# Reading an antibody interface on DNA polymerase III subunit delta

The starting design is an antibody Fv that sits across a largely helical face of DNA polymerase III subunit delta from Lewinellaceae, possibly a single domain of it.

Target: MLPFNLIGQPERSDALARLSPARDLPLLVVYYGELSRRAFLQRILAAAGYRDPGTELHLLEWPLDQPLDLAGLVRELAVTKVILFGYDPGRLGLHFEVANYFPLQLGGVRYLLADSLEFIEQTKEAGDSRAAGALWNAVKQGFTRKQ

Starting design: VH: EVQLVQSGAEVKKPGASVKVSCKASGYTLIGAEIYWVRQAPGQGLEWIGEIVPLIDFENFNEKFKSRATLTVDTSTSTAYLELSSLRSEDTAVYYCARETEDDYWGQGTLVTVSS VL: DIQMTQSPSSLSASVGDRVTITCKASQNRVYNLAWFQQKPGKAPKGLIRSTDDLESGVPSRFSGSGSGTDFTLTISSLQPEDFATYYCQQQVGSESTFGQGTKVEIK

Folding the sequences together gives this model.
């Protein structure tokens, strides 16, 4: 069994290197994809009260096929809220079953799993607002800046 | 202090349309969610829909989807509900509300549909 | 569609009583619930968001709890200003539904 504080886990070290050294930000957002998806993400975050994501939260672009000790990362960052776009929880070391858009409170941290940003944007543009609506309803019910 | 002030009562005939306004004062509507609820006489609350301008998002109760339009004019800080093809069962008080952060409600607009 | 069923539909109580109102979801998909108070001729007023988070200025005698399909609003010691109709509301997926309401009357 590996200890939580094992120094040198490469995926967590790589993630931390991409993030601000701040340890008082409440939210970690993990997503996959290109800059074009970031504009929609920034609009969602702005509607939730995060006007400057670069200083108000941790925003991590991470490959879908790369493992990550998310629990260790969350603990190191001291965030209380996490949103994951398009990830299989098992690849991030999460050992629970939860449906997308059904928030889970675990160990003092609130988790939200969502579809990928690409899927949400594509379905919205095609006139199917169900994923975008589910995301917004979940975000406004526990993931706003004041929550 | 934030206030939502709605337009006055309306009397309409079946088949007509109504447009109810909801003006925010003491605060802008940019980024704000506005949602609409109605209450028929002696009945409970019924959700109509919501609009979130910042994410270009509108969402409706399926019951109203074909007849309702939600818009926001950010220059006047005014939200609008338009309901077309009115029927007598559309007689109700219509409320606008803001949900994100703090709870604010308009005073209500009575729409009466009668022949 | 998720239906919210409140019970009781009405109740009579005296000042100082403990009052409990329940909302039951038709499906185990509701993760948070809001509660509203409405007095005759007035707009609704938010009491609780996210199941148990009191709105600003709401007295501490109001509390909410619940998970799964069963949610409750409790008034620990009923006051004269608490005689009103109470509604629950869910927002799950892209939908929103109110319960049918519970009228709290003076005994």
């Amino acid at each position: 069994m590996l200890p939580f504080n094992l120094i040198g886990q490469p995926e967590r070290s790589d993630a931390l290197a991409r993030l601000s050294p701040a340890r008082d930000l409440p939210l970690l957002v993990v997503y996959y994809g290109e800059l074009s998806r970031r504009a929609f993400l920034q609009r969602i975050l702005a509607a939730a009260g995060y006007r400057d994501p670069g200083t108000e939260l941790h925003l991590l672009e991470w490959p879908l096929d790369q493992p990550l000790d998310l629990a260790g990362l969350v603990r190191e960052l001291a965030v209380t809220k996490v949103i994951l776009f398009g990830y299989d929880p098992g690849r991030l070391g999460l050992h629970f079953e939860v449906a997308n858009y059904f928030p889970l409170q675990l160990g003092g941290v609130r988790y939200l799993l969502a579809d990928s940003l690409e899927f949400i944007e594509q379905t919205k543009e095609a006139g199917d607002s169900r994923a975008a609506g589910a995301l917004w309803n979940a975000v406004k019910q526990g993931f706003t800046r004041k929550q | 202090e934030v206030q939502l002030v709605q337009s006055g009562a309306e009397v309409k005939k079946p088949g007509a349309s109504v447009k109810v306004s909801c003006k925010a004062s003491g605060y802008t509507l940019i980024g704000a969610e506005i949602y609409w609820v109605r209450q028929a006489p002696g009945q409970g609350l019924e959700w109509i829909g919501e609009i979130v301008p910042l994410i270009d998002f509108e969402n409706f109760n399926e019951k109203f989807k074909s007849r309702a339009t939600l818009t926001v004019d950010t220059s006047t800080s005014t939200a609008y509900l338009e309901l077309s093809s009115l029927r007598s069962e559309d007689t109700a008080v219509y409320y606008c509300a803001r949900e994100t952060e703090d709870d604010y409600w308009g005073q209500g607009t009575l729409v009466t549909v009668s022949s | 569609d998720i239906q919210m069923t409140q019970s009781p539909s009405s109740l009579s109580a005296s000042v100082g009583d403990r009052v409990t109102i329940t909302c039951k979801a038709s499906q185990n998909r509701v993760y948070n619930l809001a509660w509203f108070q409405q007095k005759p001729g007035k707009a609704p007023k938010g009491l609780i968001r996210s199941t148990d988070d009191l709105e600003s200025g709401v007295p501490s005698r109001f509390s909410g709890s619940g998970s799964g399909t069963d949610f409750t609003l409790t008034i620990s010691s009923l006051q004269p200003e608490d005689f009103a109709t109470y509604y629950c509301q869910q927002q799950v997926g892209s939908e929103s539904t109110f319960g049918q309401g519970t009228k709290v009357e003076i005994k």

Heavy and light chain residues carry the prefixes H: and L: and are numbered sequentially along each chain; target residues have no prefix. CDR-H2 lies against Arg43 to Ala47 and Ser129 to Trp136, three heavy-chain glutamates pair with Lys140, and the light chain reaches Phe102, Asn137 and Gln141.

Nothing here is measured: the structures, and every effect on binding, come from a computer model. Each step starts from the best design so far and is compared with it.

## Step 1: arginine in place of H:Glu33, leucine in place of H:Glu99 and L:Glu95

Both heavy-chain glutamates form salt bridges with Lys140, H:Glu33 also hydrogen-bonds to Trp136, and L:Glu95 grazes Asn137. What happens when all three acids go?

Prediction: The combination is strongly disfavored by the calculation. The pose shifts, neither leucine keeps a steady contact, and the arginine brings positive charge beside Lys140. Trading attraction for repulsion is a likely cause, though the replacements are not separated.

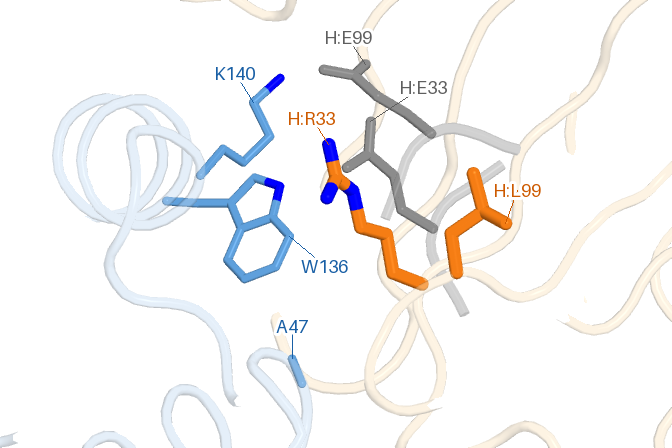
Arginine at H:33 and leucine at H:99 near Trp136 and Lys140, with old side chains gray, new ones orange and target residues blue. The close-ups each come from a single predicted structure, whose polar contacts are dashed; the text follows the consensus of the predictions, so the two can differ.

## Step 2: alanine in place of L:Gly93

This CDR-L3 glycine hydrogen-bonds to Asn137 through its backbone. Does a methyl group matter?

Prediction: It is predicted to be neutral and is not kept. The bond survives, as it can when it needs no side chain.

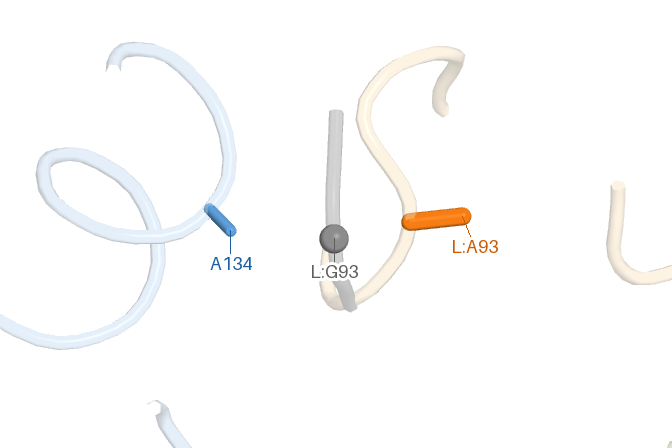
Alanine in place of L:Gly93, with Ala134.

## Step 3: tyrosine in place of L:Gln91

This CDR-L3 glutamine rests on Asn137, and its backbone bonds to Gln141. How does a ring fare?

Prediction: The calculation disfavors it. Tyrosine touches Asn137, Lys140 and Gln141, but two hydrogen bonds to Gln141 and the salt bridge from H:Glu99 disappear. The ring probably crowds a polar network.

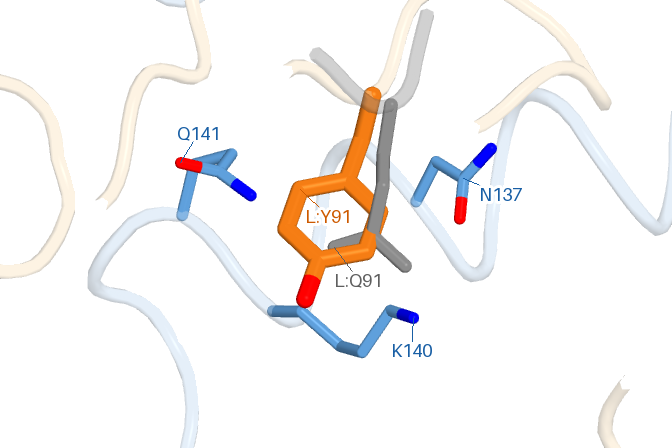
Tyrosine in place of L:Gln91, with Asn137, Lys140 and Gln141.

## Step 4: tyrosine in place of H:Phe57, threonine in place of L:Gly93, glycine in place of L:Ser94

H:Phe57 covers Ser129, Ala132 and Gly133, L:Gly93 bonds to Asn137, and L:Ser94 lies against Arg130 and Gly133. What follows from changing both chains along this helix?

Prediction: The set is predicted to be deleterious. In a shifted pose, tyrosine meets Gly133 and Trp136, the other two only brush Asn137, and H:Glu99 loses Lys140. The blame cannot be divided.

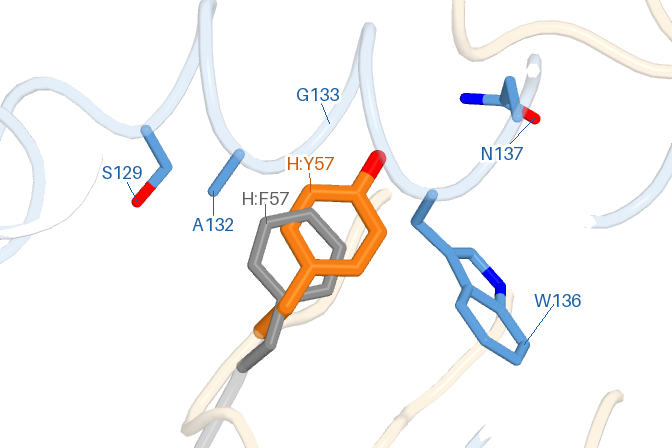
Tyrosine in place of H:Phe57, with Ser129, Ala132, Gly133 and Trp136.

## Step 5: aspartate in place of H:Glu58, tyrosine in place of L:Val92, glycine in place of L:Ser94

H:Glu58 hardly reaches Ser129, and L:Val92 hardly reaches Asn137, while L:Ser94 contacts Arg130 and Gly133. How does this trio compare?

Prediction: It is disfavored by the calculation. Tyrosine finds Phe102, but aspartate has no steady partner and glycine gives up the serine's contacts. The losses may outweigh the gain.

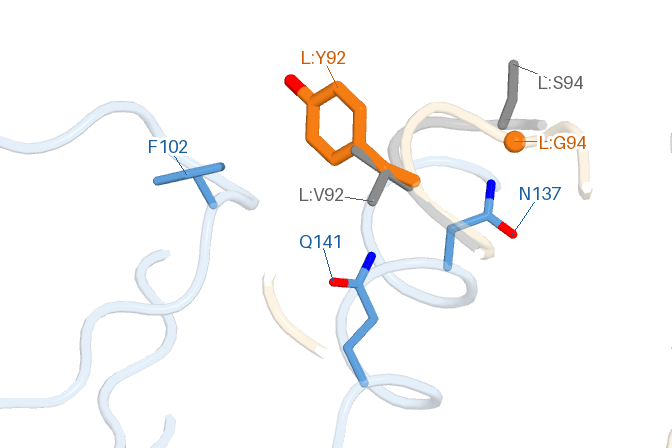
Glycine at L:94 and tyrosine at L:92 near Phe102, Asn137 and Gln141, with the old binder laid onto the new pose.

## Step 6: phenylalanine in place of H:Leu54

This CDR-H2 leucine sits on Ala46 and Ala47. What does a larger hydrophobic group do?

Prediction: A strongly deleterious effect is predicted. Phenylalanine touches Ala47 and Trp136 and bonds to Arg43 through its backbone, but leaves Ala46. The contacts hardly explain so large a drop; a rigid ring may fit poorly.

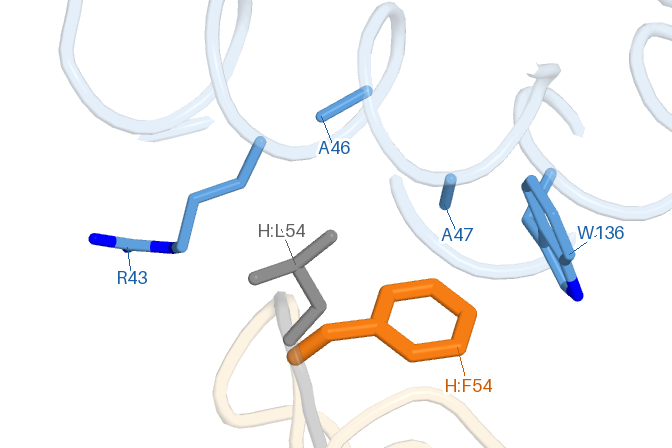
Phenylalanine in place of H:Leu54, with Arg43, Ala46, Ala47 and Trp136.

## Step 7: threonine in place of L:Tyr31

This CDR-L1 tyrosine spans Phe102, Pro103, Ala138 and Gln141. What if it shrinks?

Prediction: The calculation disfavors threonine. It keeps Phe102 and makes a backbone bond to Gln141, but loses Pro103 and Ala138. It seems too short to bridge loop and helix.

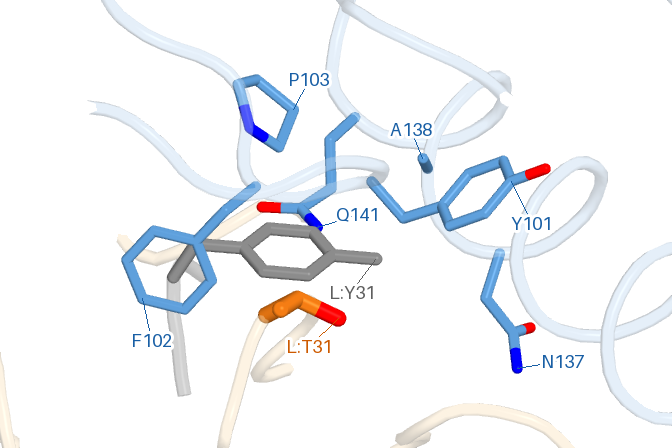
Threonine in place of L:Tyr31, with Phe102, Pro103, Ala138 and Gln141.

## Step 8: glycine in place of L:Ser94

The serine, against Arg130 and Gly133, now changes alone. Does so small a side chain count?

Prediction: Its removal is predicted to be deleterious. Glycine only skims Asn137 and may loosen the loop. This could account for part of steps 4 and 5.

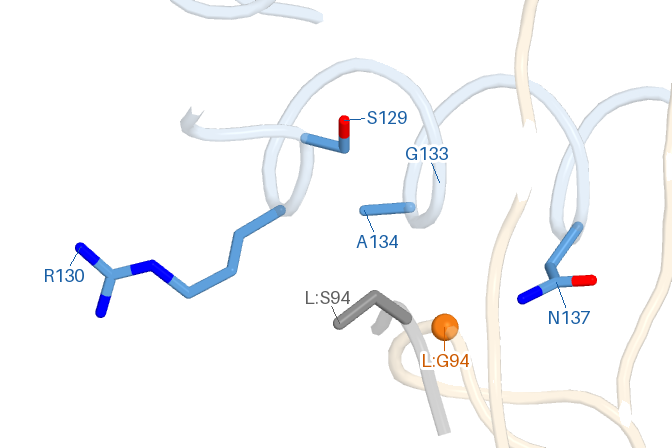
Glycine in place of L:Ser94, with Arg130, Gly133 and Asn137.

## Step 9: isoleucine in place of L:Val30

This CDR-L1 valine just brushes Phe102. What does one more carbon bring?

Prediction: The replacement is disfavored by the calculation. Isoleucine makes no steady contact, and nearby L:Asn32 loses its bond to the Gln141 backbone, suggesting an indirect effect on the loop.

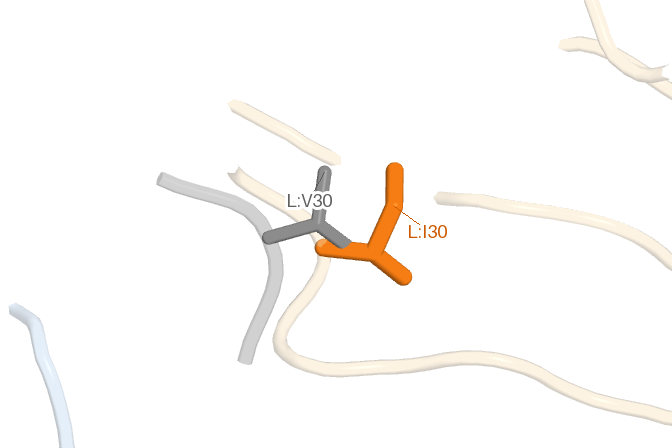
Isoleucine in place of L:Val30, with no target residue close enough to draw.

## Step 10: glutamate in place of H:Asp56

The backbone of this CDR-H2 aspartate bonds to Lys124. Does the acid's length matter?

Prediction: Glutamate is predicted to be beneficial and joins the best design so far. It makes the same backbone bond, so the contacts leave the gain unexplained.

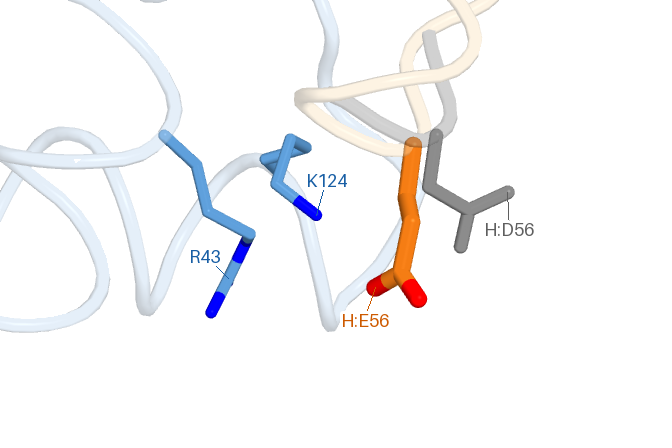
Glutamate in place of H:Asp56, with Arg43 and Lys124.

## Step 11: aspartate in place of H:Leu54, valine in place of L:Gly93, leucine in place of L:Ser94

H:Leu54 covers Ala46 and Ala47, with a backbone bond to Arg43. L:Gly93 bonds to Asn137, and L:Ser94 meets Arg130 and Gly133. What comes of adding charge to one loop and bulk to the other?

Prediction: The calculation strongly disfavors the set. Aspartate keeps only the backbone bond, valine loses the Asn137 bond, and leucine retains only Gly133. An acid is a poor match for alanine methyl groups, but any of the three may contribute.

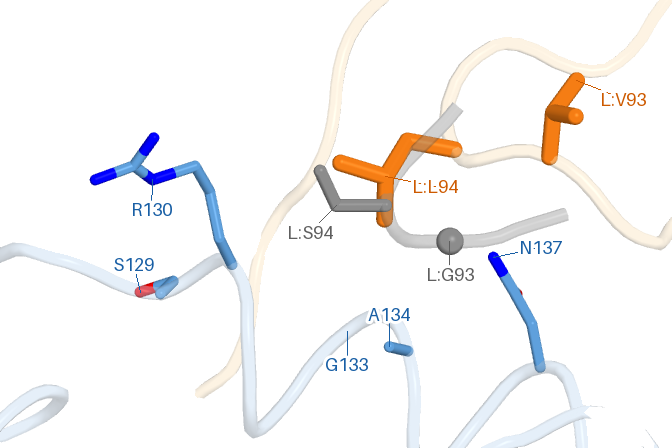
Leucine at L:94 and valine at L:93, with Arg130, Gly133 and Asn137.

## Step 12: tryptophan in place of H:Ile55

This CDR-H2 isoleucine contacts Ile44, Ala47 and Trp136. How does the largest side chain fare?

Prediction: Tryptophan is favored by the calculation and is carried forward. It reaches Phe40, Arg43, Ile44, Lys124, Ala132 and Trp136, and H:Phe57 now touches Trp136 too. The indole appears to fill a largely hydrophobic groove between helices.

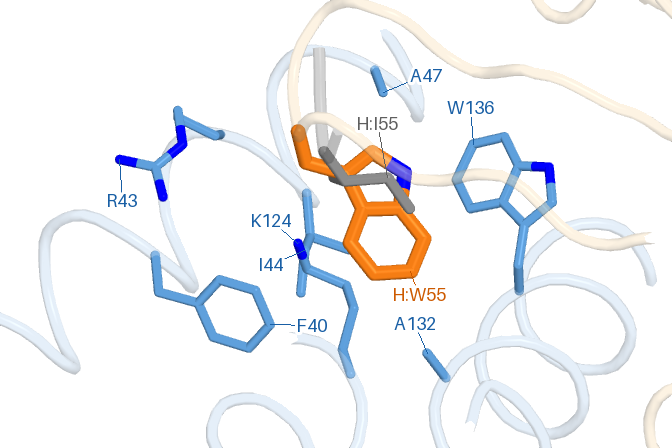
Tryptophan in place of H:Ile55, with Phe40, Arg43, Ile44, Lys124, Ala132 and Trp136.

## Step 13: leucine in place of H:Glu33, glutamine in place of H:Glu99, asparagine in place of L:Gln91

Both glutamates pair with Lys140, and H:Glu33 bonds to Trp136; L:Gln91 now only grazes Asn137 and Lys140. What do uncharged residues do here?

Prediction: They are predicted to be strongly deleterious. The pose moves: leucine rests on Trp136, glutamine has no steady partner, and asparagine meets Lys140 and Gln141. Both salt bridges vanish, as in step 1, suggesting that their loss is costly even without repulsion.

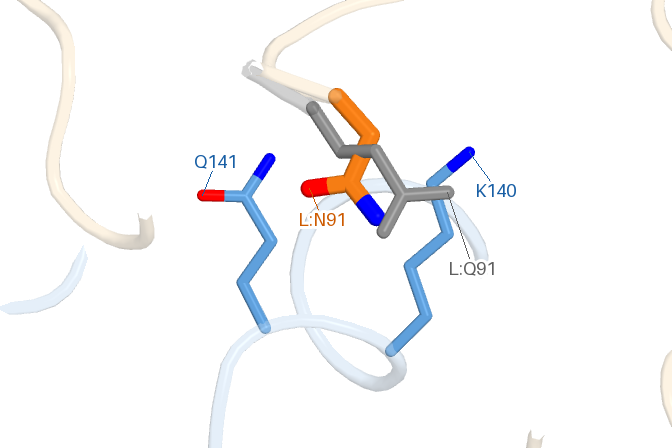
Asparagine in place of L:Gln91 near Lys140 and Gln141, with the old binder laid onto the new pose.

## Step 14: tyrosine in place of H:Gly31, isoleucine in place of H:Leu54, tryptophan in place of L:Ser96

H:Gly31 in CDR-H1 scarcely touches Ala47, H:Leu54 covers Ala46 and Ala47, and L:Ser96 in CDR-L3 has no steady contact. What do two rings and a leucine isomer bring?

Prediction: The calculation favors the set, and all three enter the best design so far. Tyrosine lies on Ala46 and Arg51, isoleucine on Arg43 and Ala47, and tryptophan grazes Asn137 and Lys140. L:Asn32 and L:Gln91 gain hydrogen bonds to Gln141 and Lys140, respectively. Wider coverage may help, but no single replacement can take the credit.

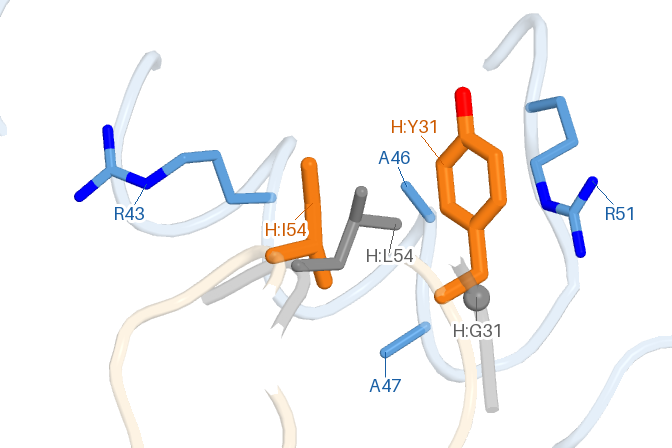
Isoleucine at H:54 and tyrosine at H:31, with Arg43, Ala46, Ala47 and Arg51.

## Step 15: isoleucine in place of L:Ser94

The serine still contacts Arg130 and Gly133. What does a branched hydrophobic residue change?

Prediction: The predicted effect is neutral, so serine stays. Isoleucine keeps Arg130, which glycine and leucine both lost, hinting that this contact matters more than the hydroxyl.

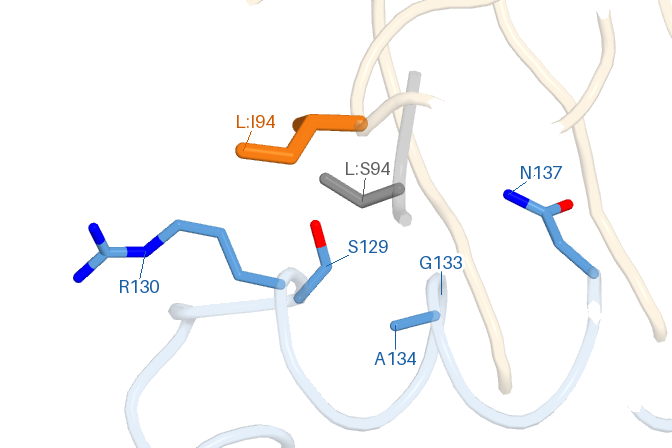
Isoleucine in place of L:Ser94, with Arg130 and Gly133.

## Step 16: isoleucine in place of H:Trp55

The tryptophan stretches from Phe40 and Ile44 to Lys124, Ala132 and Trp136. With its surroundings altered, how does the original residue compare?

Prediction: Going back is strongly disfavored by the calculation. Isoleucine reaches only Arg43 and Ile44, and H:Phe57 loses Trp136, supporting the idea that the groove needs filling.

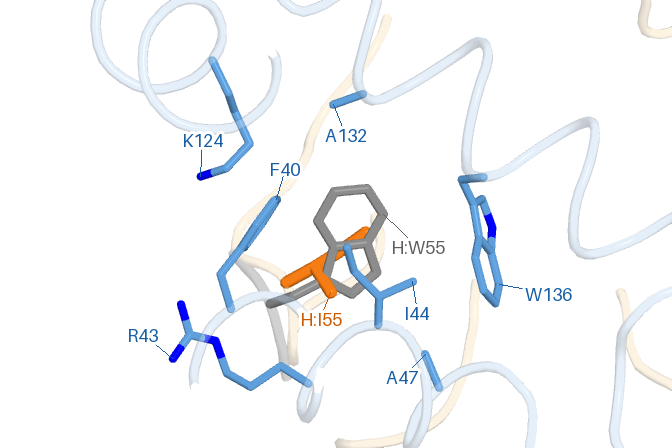
Isoleucine in place of H:Trp55, with Phe40, Arg43, Ile44, Lys124, Ala132 and Trp136.

## Step 17: threonine in place of H:Phe57

This CDR-H2 ring lies over Ala132, Gly133 and Trp136. What about a small polar residue?

Prediction: Threonine is predicted to be strongly deleterious. The model cannot place the binder with confidence, so its contacts are unknown. Presumably the flat surface left by alanine and glycine needs a broad side chain.

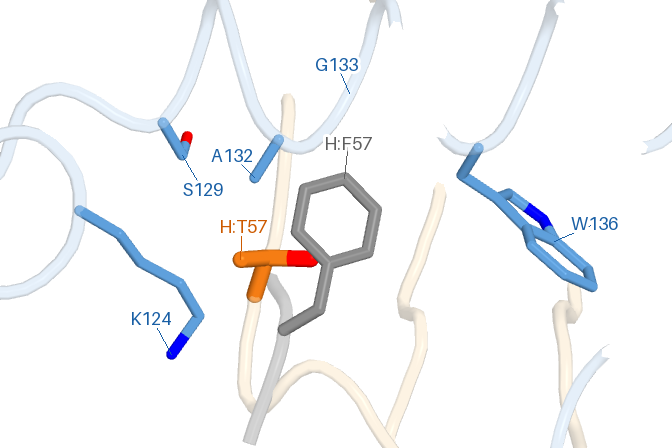
Threonine in place of H:Phe57, with Ala132, Gly133 and Trp136.

## What the target asks of a binder

The best design overall comes from step 14 and carries H:Tyr31, H:Ile54, H:Trp55, H:Glu56 and L:Trp96. The calculation strongly favors it over the start and models its interface with confidence.

Final design: VH: EVQLVQSGAEVKKPGASVKVSCKASGYTLIYAEIYWVRQAPGQGLEWIGEIVPIWEFENFNEKFKSRATLTVDTSTSTAYLELSSLRSEDTAVYYCARETEDDYWGQGTLVTVSS VL: DIQMTQSPSSLSASVGDRVTITCKASQNRVYNLAWFQQKPGKAPKGLIRSTDDLESGVPSRFSGSGSGTDFTLTISSLQPEDFATYYCQQQVGSEWTFGQGTKVEIK

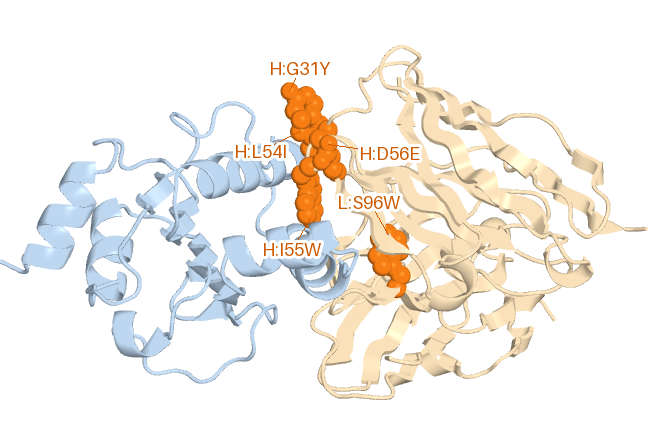
The final complex, with the target pale blue, the binder pale orange and the side chains that differ from the start as orange spheres.

The predictions favor a hydrophobic CDR-H2: tryptophan at H:55 between Phe40, Ile44 and Trp136, phenylalanine at H:57 over Ala132 and Gly133, and an aliphatic residue at H:54 against Ala47. They prefer glutamate to aspartate at H:56. Acids at H:33 and H:99 appear to anchor Lys140, though they were only changed in groups; tyrosine at H:31 and tryptophan at L:96 are likewise favored only as part of a set.

On the light chain, the predictions favor tyrosine at L:31 across Phe102 and Pro103, glutamine at L:91 among the polar contacts, glycine or alanine at L:93, and serine or isoleucine at L:94 against Arg130. They argue against removing the acids around Lys140, shrinking the rings at H:55, H:57 or L:31, putting phenylalanine at H:54 or tyrosine at L:91, lengthening L:Val30, and leaving L:94 without a side chain.